Biochemist: How does a small protein grip a helical surface where greasy methionines and leucines sit among charged side chains? That is the problem posed by this site on the mannose-specific IIB component of a PTS system from Eubacteriales.

The target sequence is MELKGFVHIRIDTRLIHGQVAGFWTGYLQASRIMVIDDEVAVDDMQKELLRMVAPAGVATSLLAKEKALENIKTGKYANQRVLLLVKTPYYLKYLMDNGIDIKAINVGNMATRDNTRVITSSISITQEEEEIFKELLSRGVDITVQMAPEDKAKKIKDLL

Our starting minibinder, 64 residues long, is MTDIEKQFLKEAKKVIKELQKYGTEEAKKAFEKFIEKLEEEIKKTKDPKLKKFFKRLYKFLLEQ

Computed backbone of the complex, before any changes:
Amino acid sequence: MELKGFVHIRIDTRLIHGQVAGFWTGYLQASRIMVIDDEVAVDDMQKELLRMVAPAGVATSLLAKEKALENIKTGKYANQRVLLLVKTPYYLKYLMDNGIDIKAINVGNMATRDNTRVITSSISITQEEEEIFKELLSRGVDITVQMAPEDKAKKIKDLL
Amino acid sequence: MTDIEKQFLKEAKKVIKELQKYGTEEAKKAFEKFIEKLEEEIKKTKDPKLKKFFKRLYKFLLEQ
Repeated sequence: MELKGFVHIRIDTRLIHGQVAGFWTGYLQASRIMVIDDEVAVDDMQKELLRMVAPAGVATSLLAKEKALENIKTGKYANQRVLLLVKTPYYLKYLMDNGIDIKAINVGNMATRDNTRVITSSISITQEEEEIFKELLSRGVDITVQMAPEDKAKKIKDLL
Repeated sequence: MTDIEKQFLKEAKKVIKELQKYGTEEAKKAFEKFIEKLEEEIKKTKDPKLKKFFKRLYKFLLEQ
């Protein structure tokens, strides 16, 4: 099933922040930012904070994975330009396991956390996240590391 | 949310939007002053729920 209306998919542990608001939304001409995160979806304070930093004129959808999948499958965003943000590759695997066709993923930032290893200066991953990346690569997903739109993209497979 | 929490979110929105739109030295100073205010509230606030709210807001703003 094609991901209609989505123009970019980015993994970023800060979700919506200054770099997204300042550079990526304008670069992509995004009309909407979708966040998929089960913790954010039920946290009114975090939703308010994320909406606060989204640029004027860009709508937000801050959703649990099941609602996001439902909205994608019904074609709710087919006539939009959506930037999809997730903290981890888990949510992207979830979409693909449920029949969504994802062709390319940008990894922008993944903060150091418990049980992570550094694969490049701004990206630390757990063993579980590494296994998910390898699985997505084996399914033909193009996965690149790129912080800002002007940066050279690197293939994540060269860093694993 | 309590009235105090709403007031702090409203002020946070104001200082963030001014910093994003203008980026002036005045906007940066207002942002820094608000950060200092949160640090003081975290130290003096005894109500665990309100203290947690201030800590979460503080952490969010530092990540910006």

Structural biologist: It has to cover the nonpolar atoms without stranding polar ones. All structures and outcomes here come from computation, not from experiment. Binder helices 1 and 3 face the target's M45, L49, L50, M52 and V53, with its D43, E48 and R51 nearby. Each design makes replacements in the binder and is compared with the template, the best design so far.

Biochemist: What does E26A do?

Structural biologist: It ranks about the same, so the template stays. Position 26 is on helix 2, where neither glutamate nor alanine makes lasting contact with the target.

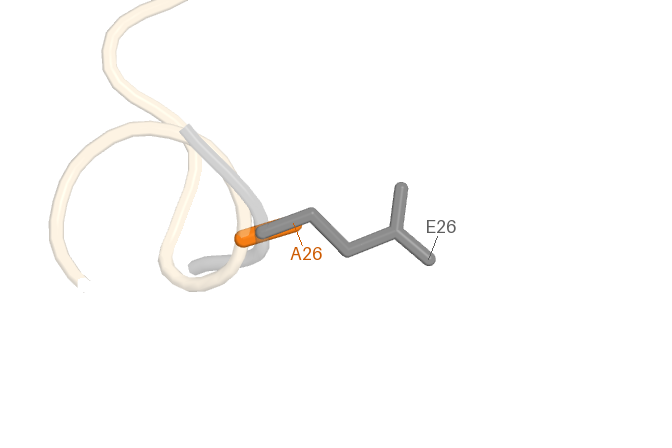
E26A, with no target residue near enough to draw; close-ups show old side chains in gray, new ones in orange and target residues in blue. Here and below, any dashes link polar atoms that lie close in one sampled model; some don't hold up in repeat predictions, and the text doesn't count them.

Biochemist: And F60M, on helix 3?

Structural biologist: That is predicted to weaken binding greatly. The phenylalanine rests against the target's L49, L50 and V53, while methionine keeps the leucines but loses the valine. A flexible chain probably cannot cover this patch as a broad, rigid ring does.

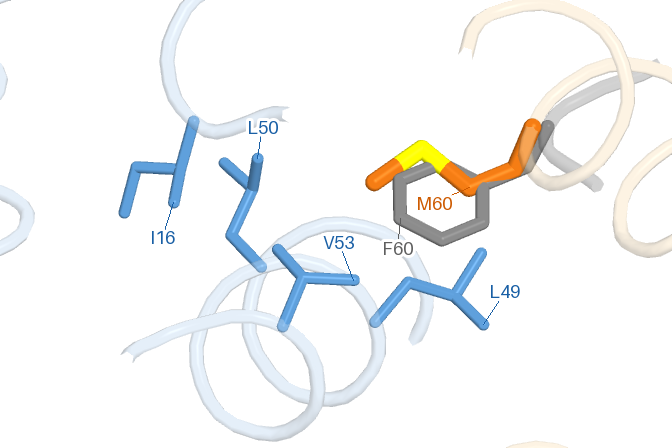
F60M beside target I16, L49, L50 and V53.

Biochemist: How does R56L fare, a turn earlier on that helix?

Structural biologist: It ranks worse. Arginine both lies against target M45 and forms a salt bridge with target D43, and leucine keeps only the nonpolar contact. The binder's Q20 also loses its hydrogen bond to the backbone of target V53. The charge pair appears worth keeping.

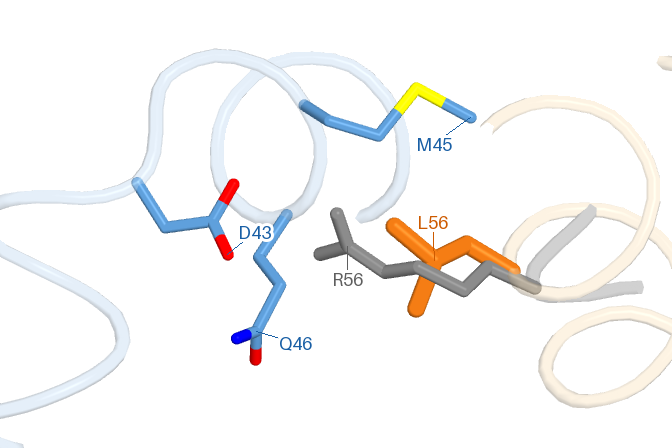
R56L with target D43, M45 and Q46.

Biochemist: What about L57R+F60Y+E63D?

Structural biologist: This design ranks far worse and has no reliable docked arrangement. In the template, L57 grazes target M45 and L49, F60 covers the hydrophobic patch, and the E63 backbone hydrogen-bonds to target R14. Putting a charge and a hydroxyl against nonpolar surface may be costly, but the replacements cannot be judged separately.

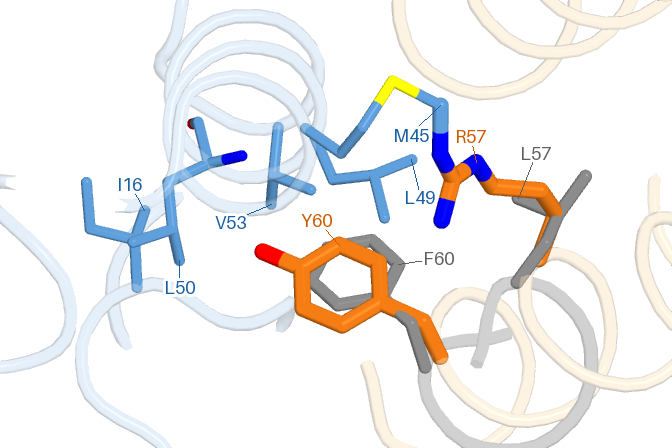
F60Y and L57R near target M45, L49, L50 and V53.

Biochemist: What happens with M1F, at the N-terminus?

Structural biologist: Predicted binding strengthens, and this becomes the template. Methionine has no persistent partner, whereas phenylalanine settles against target D44 and M45. The ring seems to extend the buried surface at the edge of the site.

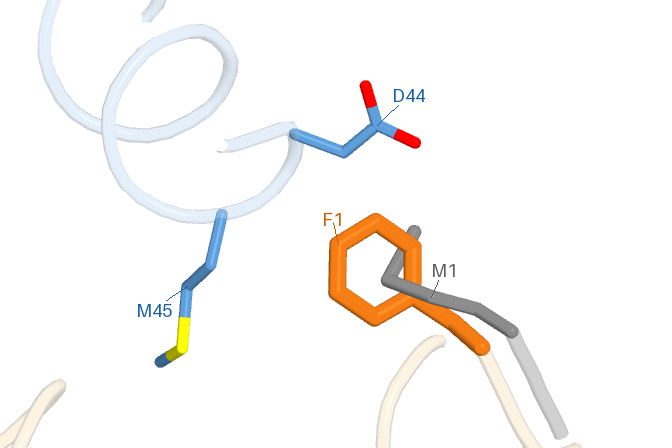
M1F next to target D44 and M45.

Biochemist: And K17R+L57F+F60L?

Structural biologist: The combination ranks worse and is dropped. On helix 1, lysine's hydrogen bonds to the backbone of target M52 and A54 give way to arginine's with R51 and A54. F57 reaches target M45, L49 and M52, and binder Q20 gains packing against target V53. But L60 leaves the patch that F60 covers for target M45 and Q46, which plausibly outweighs any gains.

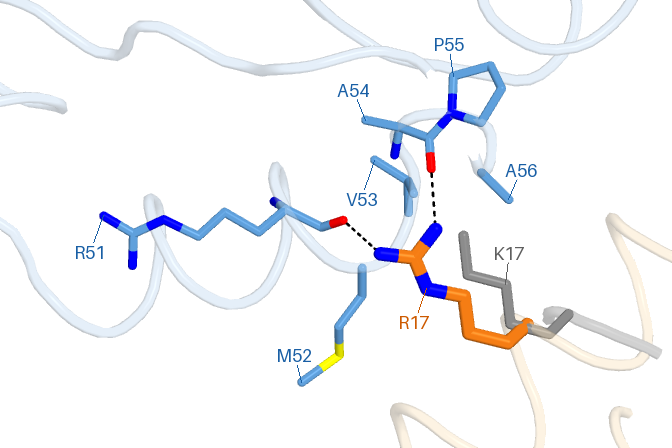
K17R alongside target R51, M52, V53 and A54.

Biochemist: How about F1W+L9M+R56A?

Structural biologist: It ranks far worse. Tryptophan keeps target M45 but trades D44 for E48. At position 9, on helix 1, methionine adds target L49 to leucine's contact with E48. Alanine still touches target M45 but cannot pair with D43. Losing that salt bridge echoes R56L, though the other replacements may contribute.

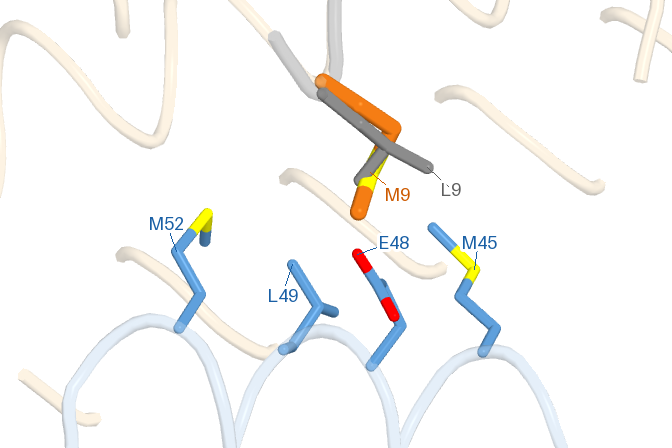
L9M among target M45, E48, L49 and M52.

Biochemist: What does Q64M do at the C-terminus?

Structural biologist: The ranking hardly moves, and we keep glutamine. It lies against target H17 and hydrogen-bonds to the backbone of G18, while methionine only brushes these and R14. Binder A12 and I16 also lose contact with target M52 and V53, respectively. The contacts do not explain why this costs so little.

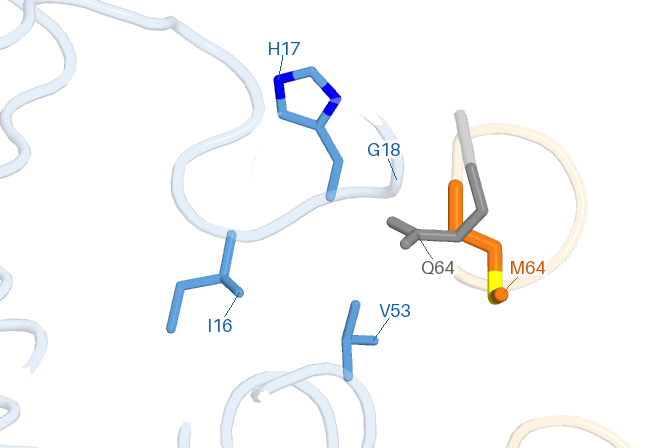
Q64M near target I16, H17, G18 and V53.

Biochemist: And L9A+F60L?

Structural biologist: Binding is predicted to weaken sharply, with no dependable model of the complex. Both side chains shrink, L9 where it meets target E48 and F60 where it meets L49, L50 and V53. Too little bulk may remain to seat the helices.

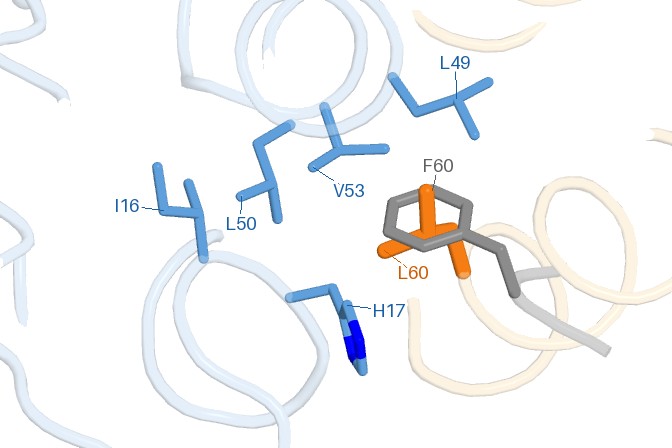
F60L facing target L49, L50 and V53.

Biochemist: What comes of A12G+K13Y+K17R, all on helix 1?

Structural biologist: This ranks better and becomes the template. Lysine 13 only packs against target M52, whereas tyrosine lies across R51 and M52 and hydrogen-bonds to E48. R17 adds target R51 to the backbone bonds with M52 and A54. Glycine barely reaches target M52, which alanine touches, but binder L57 now meets it. Tyrosine's ring and hydroxyl seem suited to this mixed surface, although the credit belongs to the set.

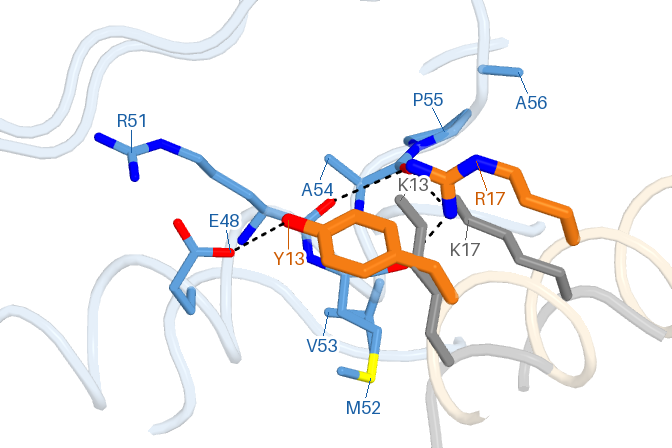
K17R and K13Y with target E48, R51, M52 and A54.

Biochemist: What about E63F, near the end of helix 3?

Structural biologist: Predicted binding is essentially unchanged, so E63 stays. Either residue hydrogen-bonds to target R14 through its own backbone, which presumably makes the side chain unimportant.

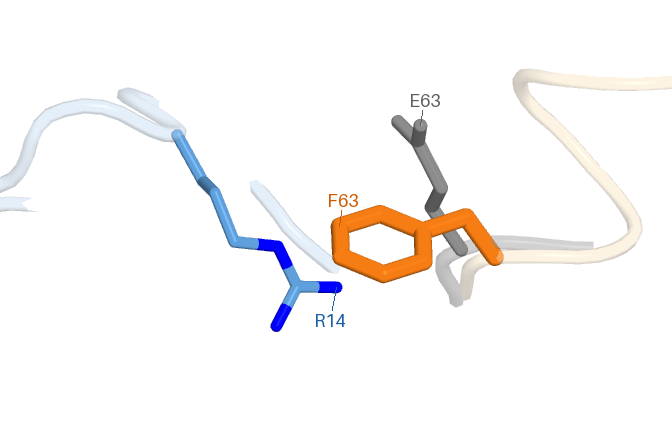
E63F beside target R14.

Biochemist: How does Y13R+R17K+K52R compare?

Structural biologist: It ranks worse. R13 forms a salt bridge with target E48 and still touches M52, but gives up tyrosine's packing on R51. K17 holds none of arginine's backbone bonds, and binder position 52, on helix 3, has no stable partner either way. The new charge pair apparently fails to offset the losses.

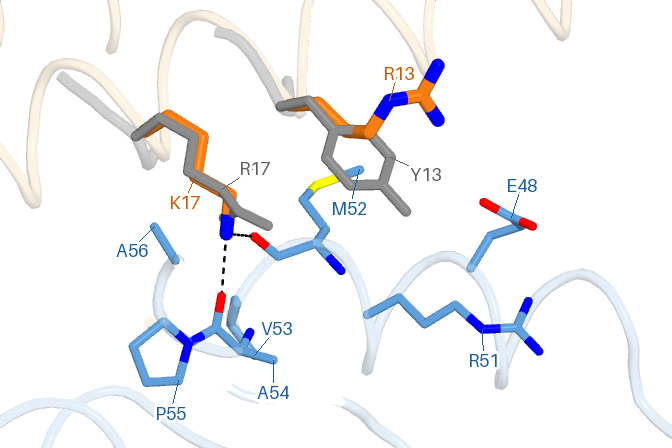
Y13R and R17K with target E48, R51, M52 and A54.

Biochemist: And I16W+F60L?

Structural biologist: That design ranks far worse, and its placement on the target is uncertain. The template's I16, on helix 1, sits against target M52. Tryptophan might crowd that spot while leucine underfills the space left by F60, but without a trustworthy structure this is conjecture.

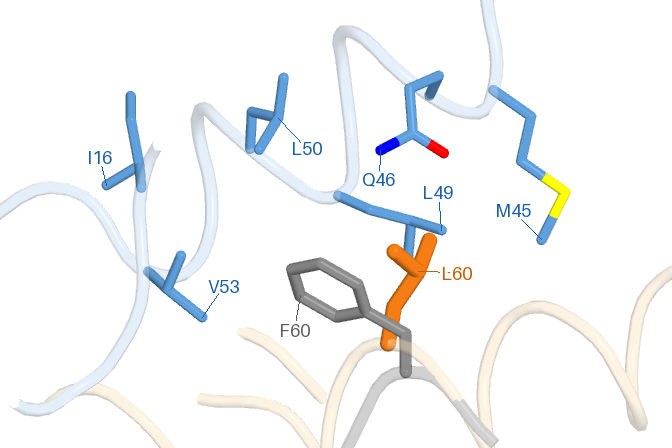
F60L, with the variant laid onto the earlier design's pose, near target L49, L50 and V53.

Biochemist: What is the result of L9F+L57F?

Structural biologist: The pair is predicted to strengthen binding and is carried forward. F9 adds target M52 to leucine's contact with E48, and F57 adds target L49 to leucine's contact with M52. Binder Y13 gains packing against target E48 as F1 loses it. Rings from both helices now flank the methionine, probably burying it more fully. L57F also appears in an earlier, worse-ranking design, but there F60 is replaced too.

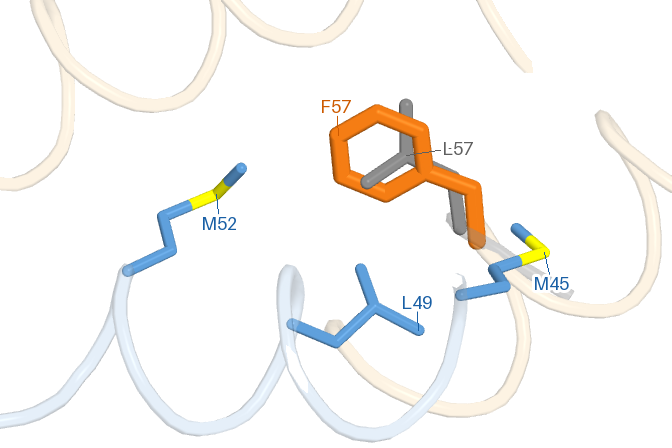
L57F against target M45, L49 and M52.

Biochemist: What does F60N do?

Structural biologist: It ranks far worse. Of the target's L49, L50 and V53, asparagine reaches only L49. A short polar amide is a poor match for this greasy patch, consistent with a need for phenylalanine's broad face.

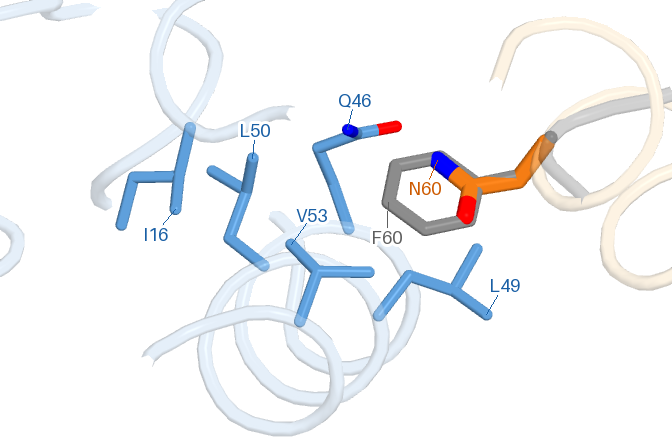
F60N with target L49, L50 and V53.

Biochemist: And F9Y+R17E?

Structural biologist: The two together rank about level with the template, which we retain. Tyrosine preserves the contacts with target E48 and M52. Glutamate loses arginine's hydrogen bonds to the target backbone and only skims target A56, against which arginine packs. The contacts leave the tie unexplained, and it cautions against calling R17 essential.

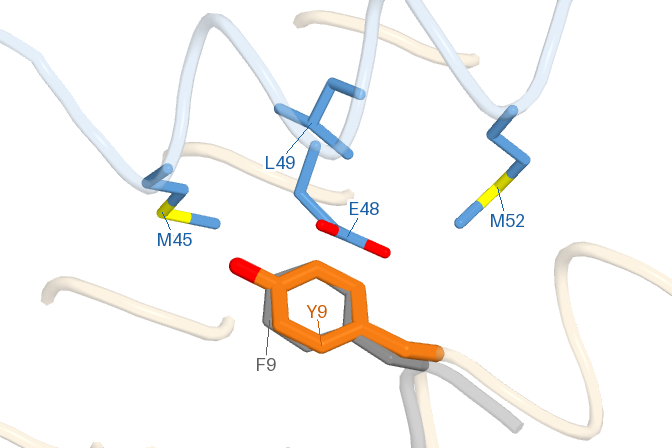
F9Y near target M45, E48, L49 and M52.

Biochemist: How does I16M+R56L fare?

Structural biologist: Predicted binding is much weaker, and no convincing complex emerges. Leucine cannot form the salt bridge to target D43, and R56L alone ranks worse in an earlier template. Swapping branched isoleucine for flexible methionine beside target M52 may add to the cost.

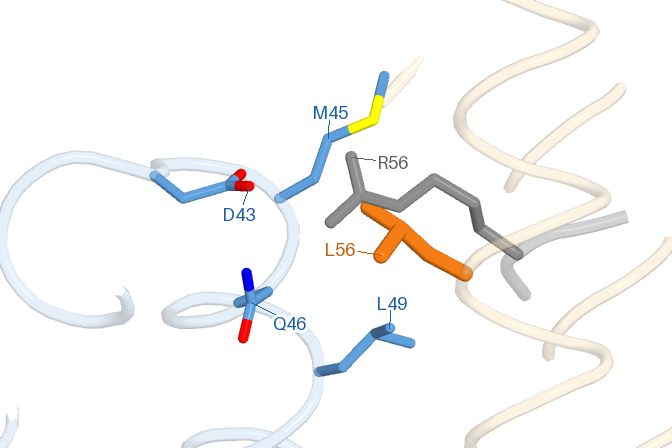
R56L beside target D43, M45, Q46 and L49.

Biochemist: What about F9A+F53H?

Structural biologist: It ranks far worse, with no well-defined binding mode. Alanine removes the ring that meets target E48 and M52, while histidine puts a polar ring where F53, on helix 3, contacts target M45. Both plausibly erode the nonpolar packing, in unknown proportions.

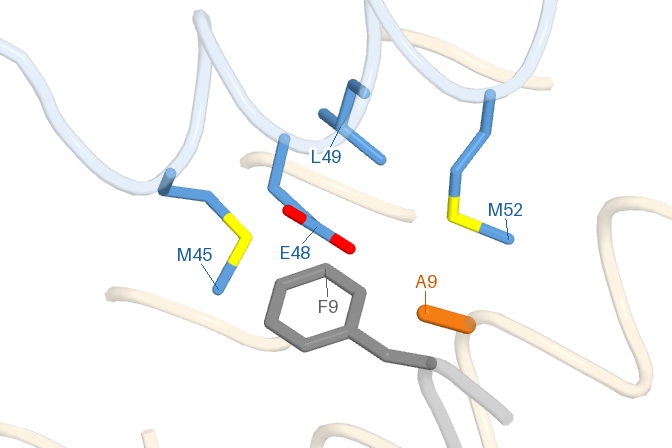
F9A with target M45, E48, L49 and M52.

Biochemist: Which design is best overall?

Structural biologist: The one carrying M1F+L9F+A12G+K13Y+K17R+L57F. It ranks far better than the start, and its interface is predicted with confidence.

Its sequence is FTDIEKQFFKEGYKVIRELQKYGTEEAKKAFEKFIEKLEEEIKKTKDPKLKKFFKRFYKFLLEQ

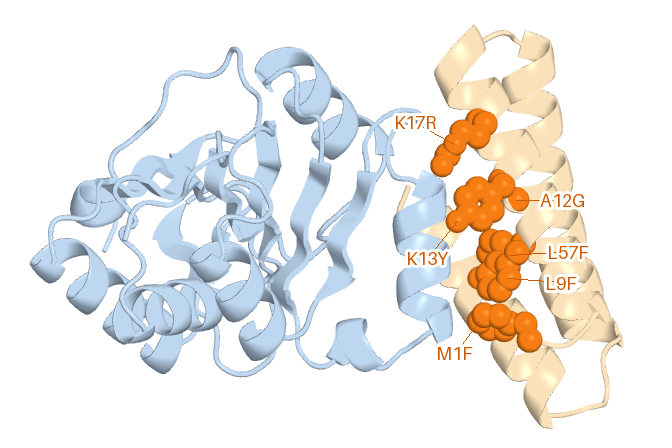
The final complex, with the target in pale blue, the binder in pale orange and side chains that differ from the start as orange spheres.

Biochemist: So what does this target want from a binder?

Structural biologist: The predictions favor aromatic rings over its exposed nonpolar side chains. The clearest case is binder F60 on target L49, L50 and V53. Binder F9, I16 and F57 gather around target M52, while F1 and F53 cover target M45, though of these only F1 is tested alone.

Around that core, they favor arginine at binder position 56 to pair with target D43, and tyrosine at 13 to combine packing with a hydrogen bond to target E48. Binder R17 and Q20 bond to the target backbone, although R17 may be dispensable, and positions 26, 63 and 64 tolerate the replacements tried. The changes to avoid are giving up phenylalanine at 60 or the charge at 56 and, less certainly, shrinking position 9, altering 16, or placing polar side chains at 53 and 57.